# A minibinder against ribosomal protein uS15

The surface this binder covers is largely helical, with small and hydrophobic side chains bordered by arginines and lysines. It belongs to uS15, a protein of the bacterial small ribosomal subunit. Every structure and outcome here is computed, and none comes from a binding experiment.

Target sequence: MLTKQKKKNVIKKFQQHDGDTGSSEVQVAILSAEIDELAGHLKLHHKDHSSRRGLLRKVGERRRLLRYLQKEDSKSYEQLVKKLNLKQAKALLKTADLDGDMTDSDNAEDNS

Starting binder, 64 residues: NEELIRLARLLERLEERVESKLDNFQDAYAKTDDKEIINEAFDELDNAMEVYMRIEDKYEAALQ

Predicted starting complex, target first:
Amino acid sequence: MLTKQKKKNVIKKFQQHDGDTGSSEVQVAILSAEIDELAGHLKLHHKDHSSRRGLLRKVGERRRLLRYLQKEDSKSYEQLVKKLNLKQAKALLKTADLDGDMTDSDNAEDNS
Amino acid sequence: NEELIRLARLLERLEERVESKLDNFQDAYAKTDDKEIINEAFDELDNAMEVYMRIEDKYEAALQ
Repeated sequence: MLTKQKKKNVIKKFQQHDGDTGSSEVQVAILSAEIDELAGHLKLHHKDHSSRRGLLRKVGERRRLLRYLQKEDSKSYEQLVKKLNLKQAKALLKTADLDGDMTDSDNAEDNS
Repeated sequence: NEELIRLARLLERLEERVESKLDNFQDAYAKTDDKEIINEAFDELDNAMEVYMRIEDKYEAALQ
């Protein structure tokens, strides 16, 4: 996926201190680069089911790290989001899709 | 068992939703260099994954 050189460049760009190869910030940055590579691959190979599952796994892993970082160090989270050009306007703001998929009919209120 | 069946059906619908959001993200990624449009499509995918993962956790708990 990423070459060793690309990974080194990402680590150097996002490290929090010399020798940082595993902080949440570095891991999010690596996952973001891997997601971009998989998205580019899937642009050419849209039926590659294995790559689609890999992309979704990386999105989930990145989601967990971002939530952790937002709780633990909101300043670093904001800097990382800005540096990666991420918008968080809808992140966890609402589970509207799930709420709409559950019951929203109160005229038939058979469970409450 | 009824809870397992309900959660399995919900997971199927959520998986379809995740795949739809992934299609939207891939489409945005292919069509434009506008990072705001790409990021919005990604945020929708990211949220759908979070919801799927929460229900997956409930399904796993119900298997015990």

Binder helix 1 lays Val18 and Leu22 against target Leu56, and Phe25 and Tyr29 against target Ala39. From helix 2, Phe42 and Met49 meet target Val59, while Asp46 and Glu50 pair with target Arg63 and Arg67. Each variant edits the incumbent, the best design so far, and is compared with it.

## Variant 1

Problem: What do Phe25Tyr, Glu36Gln, Asn39Lys and Asn47Lys do together?

Solution: The variant is far inferior by the score, with no reliable pose. A hydroxyl may not fit where Phe25 meets target Ala39, and Gln36 cannot keep the salt bridge to target Lys87. Both new lysines also bring positive charge to a basic surface, so blame cannot be assigned.

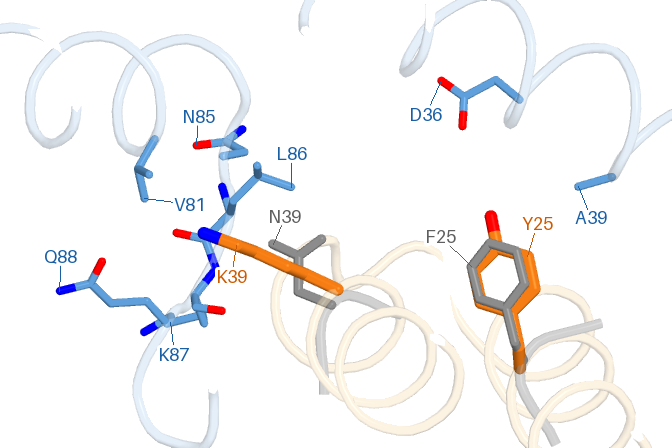
Phe25Tyr and Asn39Lys, laid onto the earlier pose near target Ala39, Asn85 and Lys87, with old side chains gray, new ones orange and target residues blue. Here and below, any dashes link polar atoms that lie close in one sampled model; the text counts only contacts that most of the models share.

## Variant 2

Problem: How does Tyr29Arg fare alongside Arg54Glu?

Solution: By the score, the pair is inferior. Arg29 keeps the contact with target Ala39 and adds a salt bridge to target Asp36 and a backbone hydrogen bond with target Lys43. Glu54 removes a like charge near target Arg67 but only grazes it. Lost packing may outweigh these gains: position 29 leaves target Gly40, and binder Phe42 leaves target Val59.

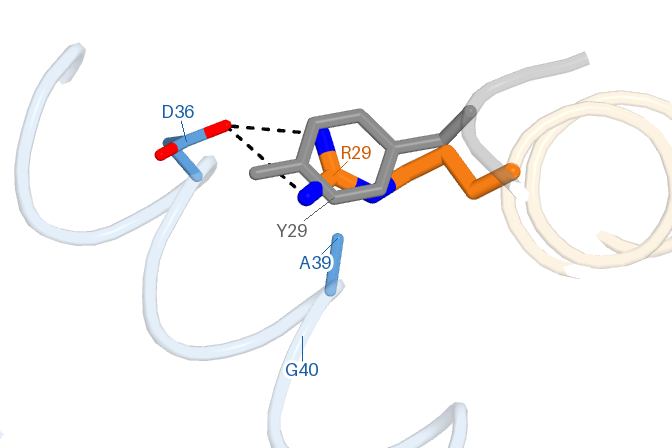
Tyr29Arg beside target Asp36, Ala39 and Gly40.

## Variant 3

Problem: What follows from Gln26Glu, Glu40Tyr, Asp46Tyr and Glu50Tyr?

Solution: The result is far inferior by the score, and its placement is uncertain. Tyrosines cannot replace the salt bridges from Asp46 and Glu50 to target Arg63 and Arg67, a likely cost. Gln26, which hydrogen-bonds to target Arg52, changes too.

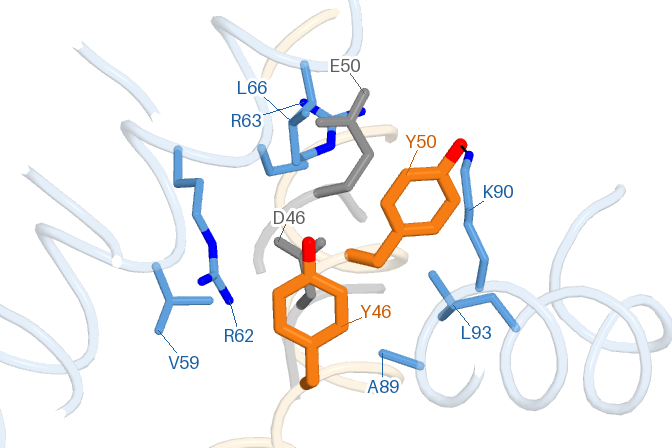
Asp46Tyr and Glu50Tyr near target Arg62, Arg63 and Leu66.

## Variant 4

Problem: Where do Ser20Ile, Tyr29Arg, Lys31Glu and Asn47Asp lead?

Solution: They make a design far inferior by the score, without a dependable pose. Of the original residues, only Tyr29 has firm target contacts; Asn47 merely brushes target Lys90 and Lys94. Arg29 still docks in variant 2, so the contacts leave this collapse unexplained.

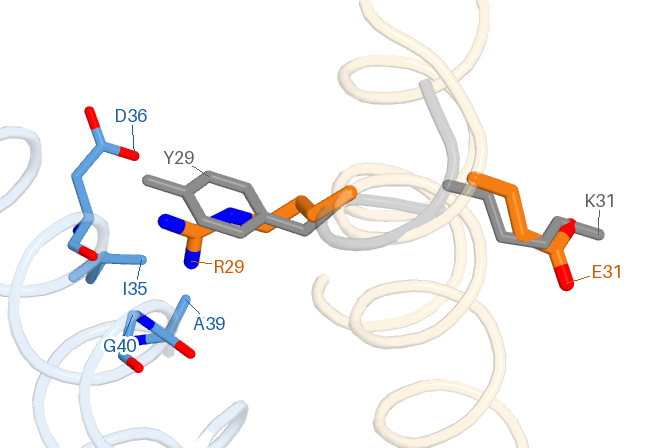
Tyr29Arg and Lys31Glu, laid onto the earlier pose near target Asp36, Ala39 and Gly40.

## Variant 5

Problem: What happens with Asp23Arg and Glu36Phe?

Solution: The score marks this variant far inferior, and no trustworthy complex emerges. Asp23 pairs with target Arg52 and Glu36 with target Lys87. Both acids are gone, and Arg23 would plausibly repel its predecessor's partner.

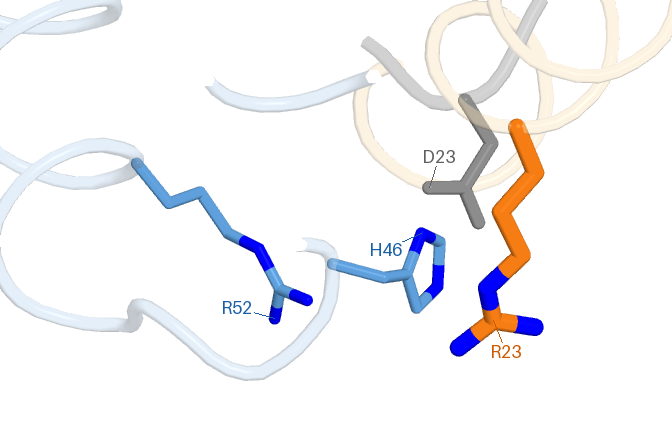
Asp23Arg beside target His46 and Arg52.

## Variant 6

Problem: How does Tyr29Arg combine with Asp46Ser?

Solution: This combination is far inferior by the score and finds no convincing pose. Serine is too short and too neutral to replace Asp46 against target Arg63. Since variant 2 docks with Arg29, suspicion falls on the lost salt bridge, though neither edit is tested alone.

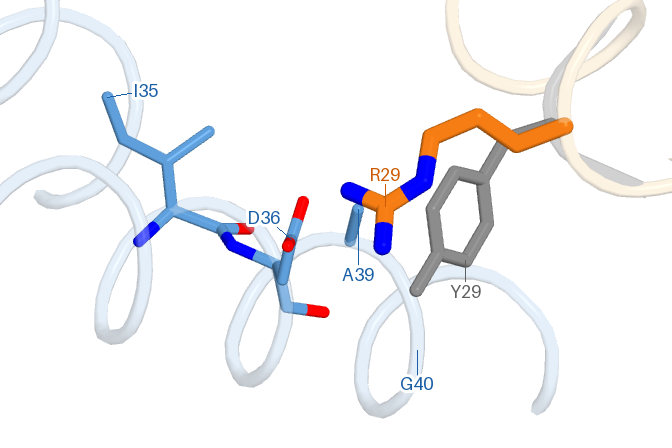
Tyr29Arg, laid onto the earlier pose near target Ile35, Asp36 and Ala39.

## Variant 7

Problem: What comes of Leu45Met and Arg54Gln, both in helix 2?

Solution: The variant is superior by the score and becomes the incumbent. Leu45 hardly reaches target Leu56, whereas the longer, flexible methionine packs against both Leu56 and Val59. Neutral Gln54 rests on target Leu92 and ends the like-charge encounter with target Arg67. Binder Met49 meanwhile trades target Leu56 for Gly60. Better packing and less repulsion may both contribute.

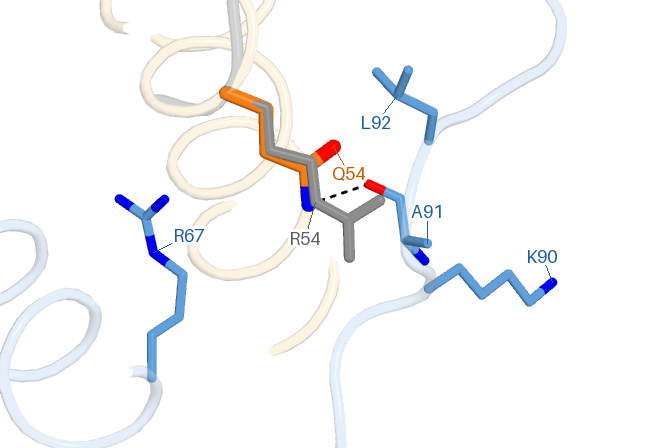
Arg54Gln, with the old binder laid onto the new pose, near target Arg67 and Leu92.

## Variant 8

Problem: What is the effect of Leu10Ile with Phe42Lys?

Solution: By the score it is far inferior, and the docking is unreliable. Leu10 has no steady target contact, but Phe42 covers target Ile35 and Val59. Putting a charge on that hydrophobic patch is the likelier cause.

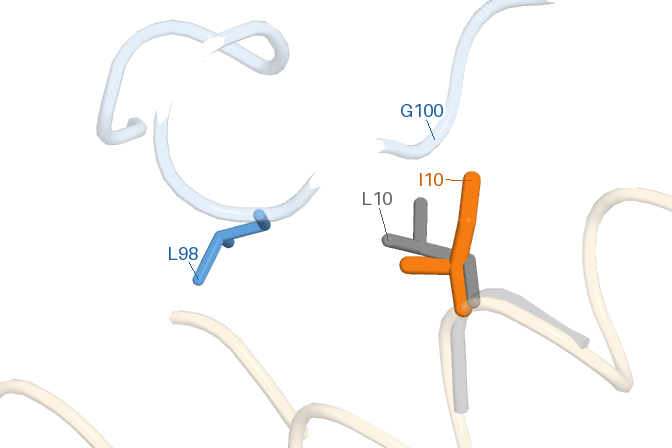
Leu10Ile, laid onto the earlier pose near target Leu98 and Gly100.

## Variant 9

Problem: What do Asp27Glu and Lys58Arg change?

Solution: The score is about level, and the incumbent stays. Both edits preserve charge at positions without steady contacts. Glu27 just brushes target His46, and Arg58 finds no lasting partner.

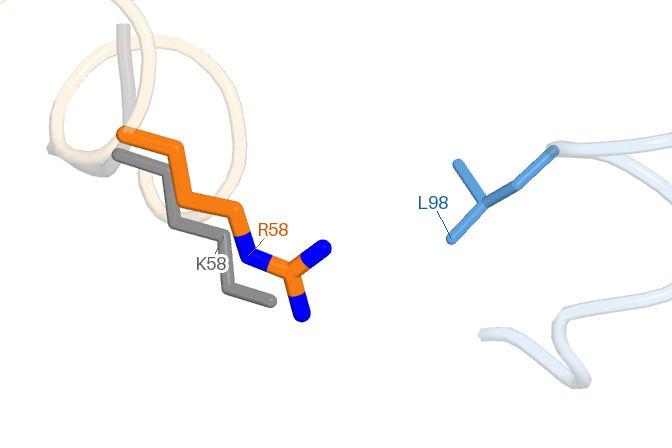
Lys58Arg near target Leu98.

## Variant 10

Problem: How does the binder respond to Phe25Tyr and Met53Asn?

Solution: It comes out far inferior by the score, with no credible pose. Phe25 lies on target Ala39, and Met53 on target Gly60, Arg63 and Arg64. Both contacts become more polar, and either could be responsible, although Phe25Tyr also appears in variant 1.

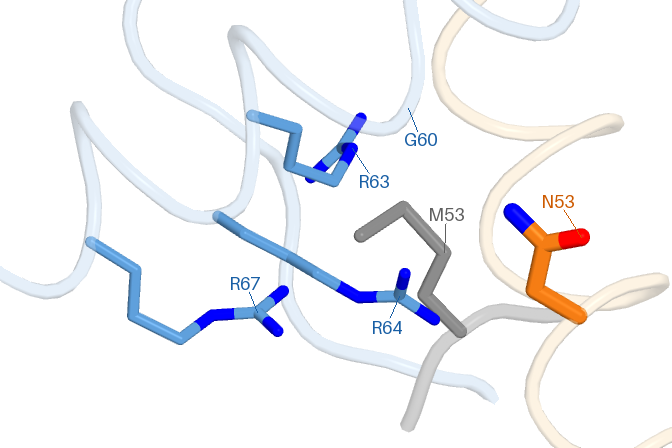
Met53Asn near target Gly60, Arg63 and Arg64.

## Variant 11

Problem: What about Arg6Gln and Tyr29Ile, both in helix 1?

Solution: The score barely moves, so neither is kept. Position 6 has no steady contact before or after. The smaller Ile29 keeps target Lys43 but leaves Ala39 and Gly40. The pose shifts, and binder Asp46 loses a salt bridge to target Arg62. Why these losses cost so little is unclear.

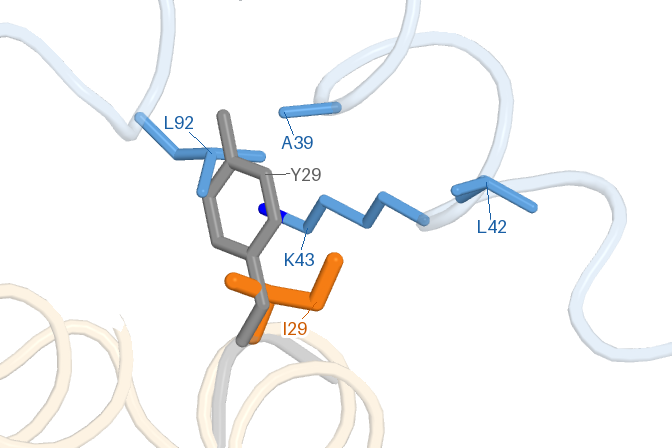
Tyr29Ile, with the old binder laid onto the new pose, near target Ala39, Leu42 and Lys43.

## Variant 12

Problem: How do Glu12Arg, Glu15Lys, Asp27Glu and Met53Asn fare as a set?

Solution: They are superior by the score, and all four enter the incumbent. Positions 12, 15 and 27 make no steady target contact. Asn53 gives up target Arg63, stays against Arg64 and hydrogen-bonds to the backbone of Gly60, which glycine leaves accessible. Binder Tyr29 slips off target Gly40. The new bond may help, but it is not isolated. Because Asn53 is tolerated here, Phe25Tyr becomes the main suspect in variant 10.

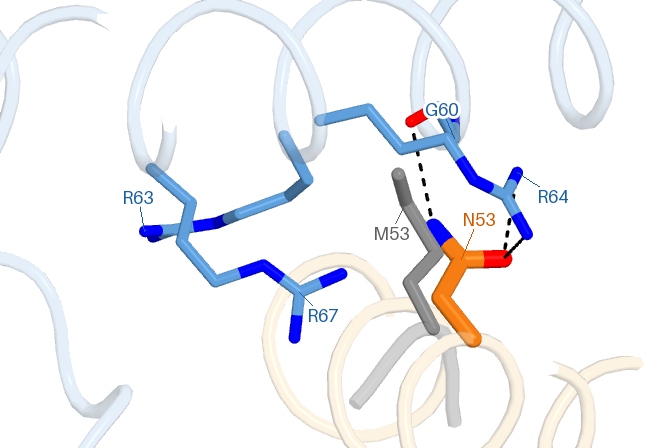
Met53Asn beside target Gly60, Arg64 and Arg67.

## Variant 13

Problem: What results from Glu19Thr and Gln26Ser?

Solution: This design is far inferior by the score. In the incumbent, Gln26 hydrogen-bonds to target Arg52 and the backbone of target His46, while the short serine only grazes them. Position 19 touches the target lightly either way, so the lost bonds are the more probable explanation.

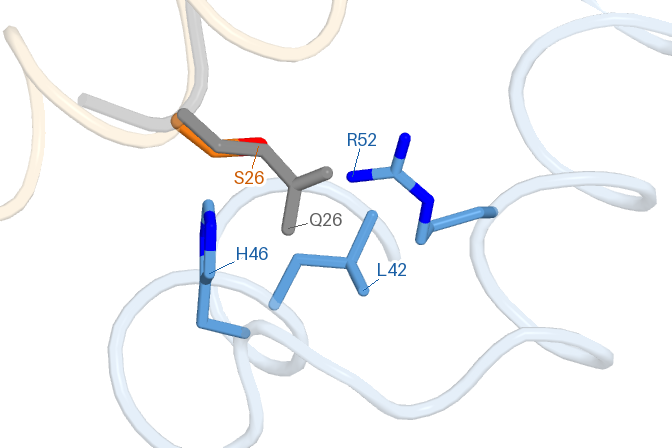
Gln26Ser near target Leu42, His46 and Arg52.

## Variant 14

Problem: What do Glu2Ala and Glu40Asp bring?

Solution: By the score the variant roughly ties, and the incumbent stands. Position 2 has no steady contact. Asp40 forms a salt bridge with target Lys87, which Glu40 scarcely touches. Perhaps water competes for this pair, leaving little net gain.

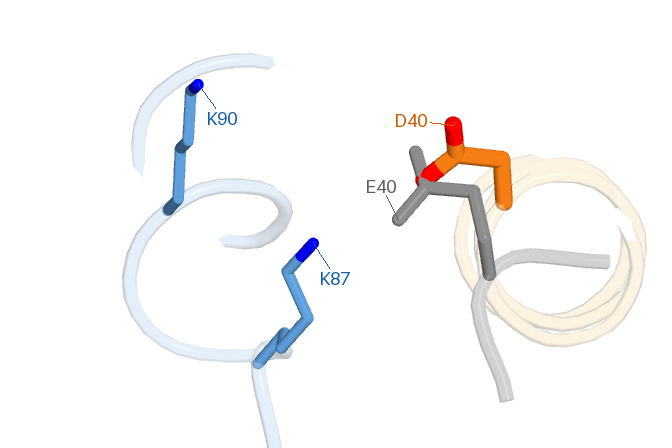
Glu40Asp near target Lys87 and Lys90.

## Variant 15

Problem: How do Leu10Val and Gln26Phe compare with the incumbent?

Solution: The score finds them far inferior. Position 10 exchanges target Met102 for Leu98. Phe26 packs against target Leu42 and Leu55, but its ring cannot make glutamine's hydrogen bonds to target His46 and Arg52. Together with variant 13, this suggests that position 26 needs both reach and polarity.

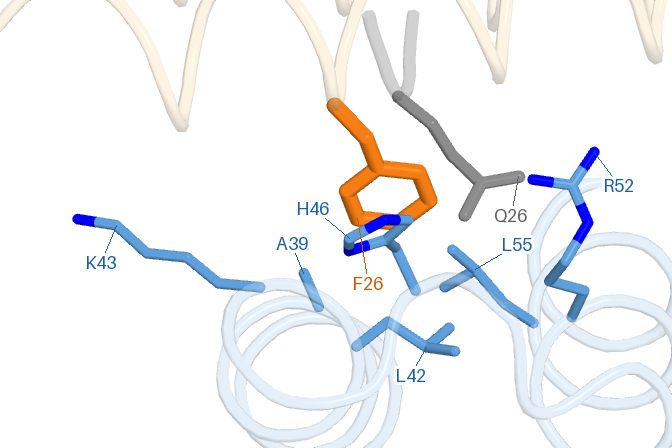
Gln26Phe among target Leu42, His46, Arg52 and Leu55.

## Variant 16

Problem: What happens when Tyr52Lys accompanies Lys58Arg?

Solution: The pair is superior by the score, and both edits are carried forward. Binder position 52 makes no steady contact, while Arg58 now lies against target Asp99 and forms a salt bridge. Binder Met49 regains target Leu56, though Asp46 loses target Val59 and Val51 loses target Leu93. Arg58 finds no partner in variant 9, so its bridge seems to depend on Lys52 or on the edits adopted since.

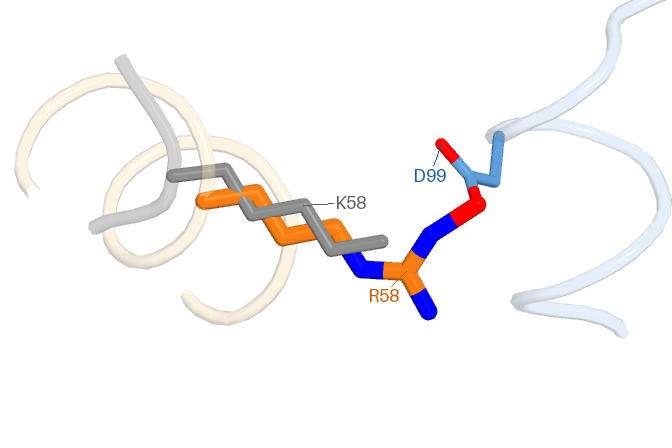
Lys58Arg beside target Asp99.

## Variant 17

Problem: What is the outcome of Arg13Ser with Asn53Arg?

Solution: The variant is far inferior by the score. Position 13 has no steady contact. Arg53 gives up the hydrogen bond to target Gly60 and presses against target Arg67, a like charge that may drive the accompanying shift in pose. Binder Met45, Asp46 and Met49 lose target Val59, Arg62 and Gly60 respectively, and new contacts from binder Tyr29, Phe42 and Glu50 apparently do not compensate.

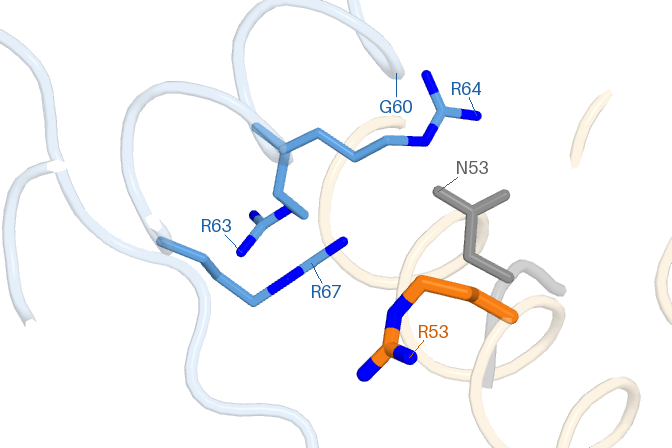
Asn53Arg near target Gly60, Arg64 and Arg67.

## Variant 18

Problem: Where do Asp43Tyr, Met45Ala, Asp46His and Arg58Gly leave the design?

Solution: They leave it far inferior by the score, lacking a reliable pose. Asp43 pairs with target Lys87, Asp46 with target Arg62 and Arg63, and Arg58 with target Asp99. The edits remove those charges, and alanine is too small to cover target Leu56 and Val59 as Met45 does. Any of these losses could matter.

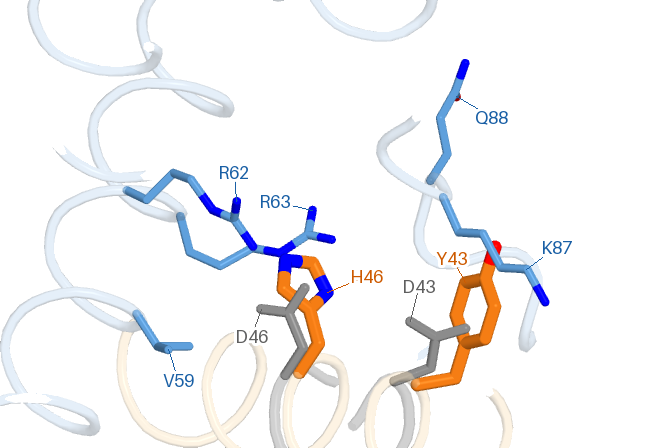
Asp46His and Asp43Tyr, laid onto the earlier pose near target Arg62, Arg63 and Lys87.

## What the target wants

The best design is variant 16, far superior to the start by the score and with a confidently predicted interface. It carries Glu12Arg, Glu15Lys, Asp27Glu, Leu45Met, Tyr52Lys, Met53Asn, Arg54Gln and Lys58Arg.

Final binder: NEELIRLARLLRRLKERVESKLDNFQEAYAKTDDKEIINEAFDEMDNAMEVKNQIEDRYEAALQ

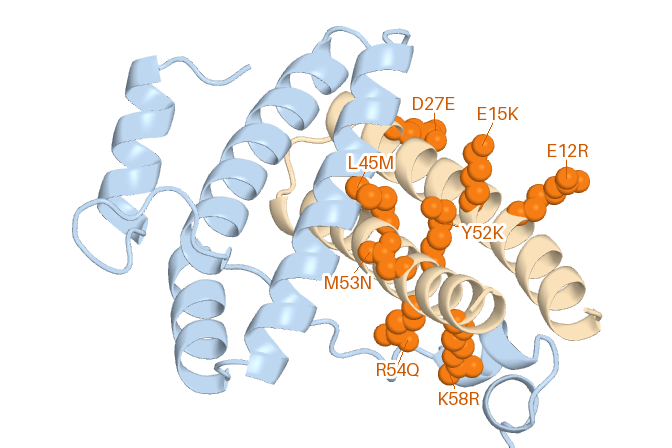
The final complex, with the target pale blue, the binder pale orange and side chains that differ from the start as orange spheres.

The predictions favor a hydrophobic center. Binder Val18, Leu22, Met45 and Met49 gather around target Leu56, with both methionines reaching target Val59. Binder Phe25 and Phe42 cover target Ala39 and Ile35.

Around that center, they favor complementary charges. Binder Asp23 meets target Arg52, Asp43 meets target Lys87, and Asp46, Glu50, Glu56 and Asp57 line target Arg62, Arg63, Arg64 and Arg67. Binder Arg6 and Arg58 pair with target Asp99. Neutral amides suit binder positions 26 and 53, where they reach the target backbone at His46 and Gly60.

Since edits always come in groups, the cautions are inferences. The predictions argue against a hydroxyl on binder Phe25, a charge at 42, a short or nonpolar residue at 26, removal of the acid at 46, and arginine at 23, 53 or 54, facing the target's own arginines.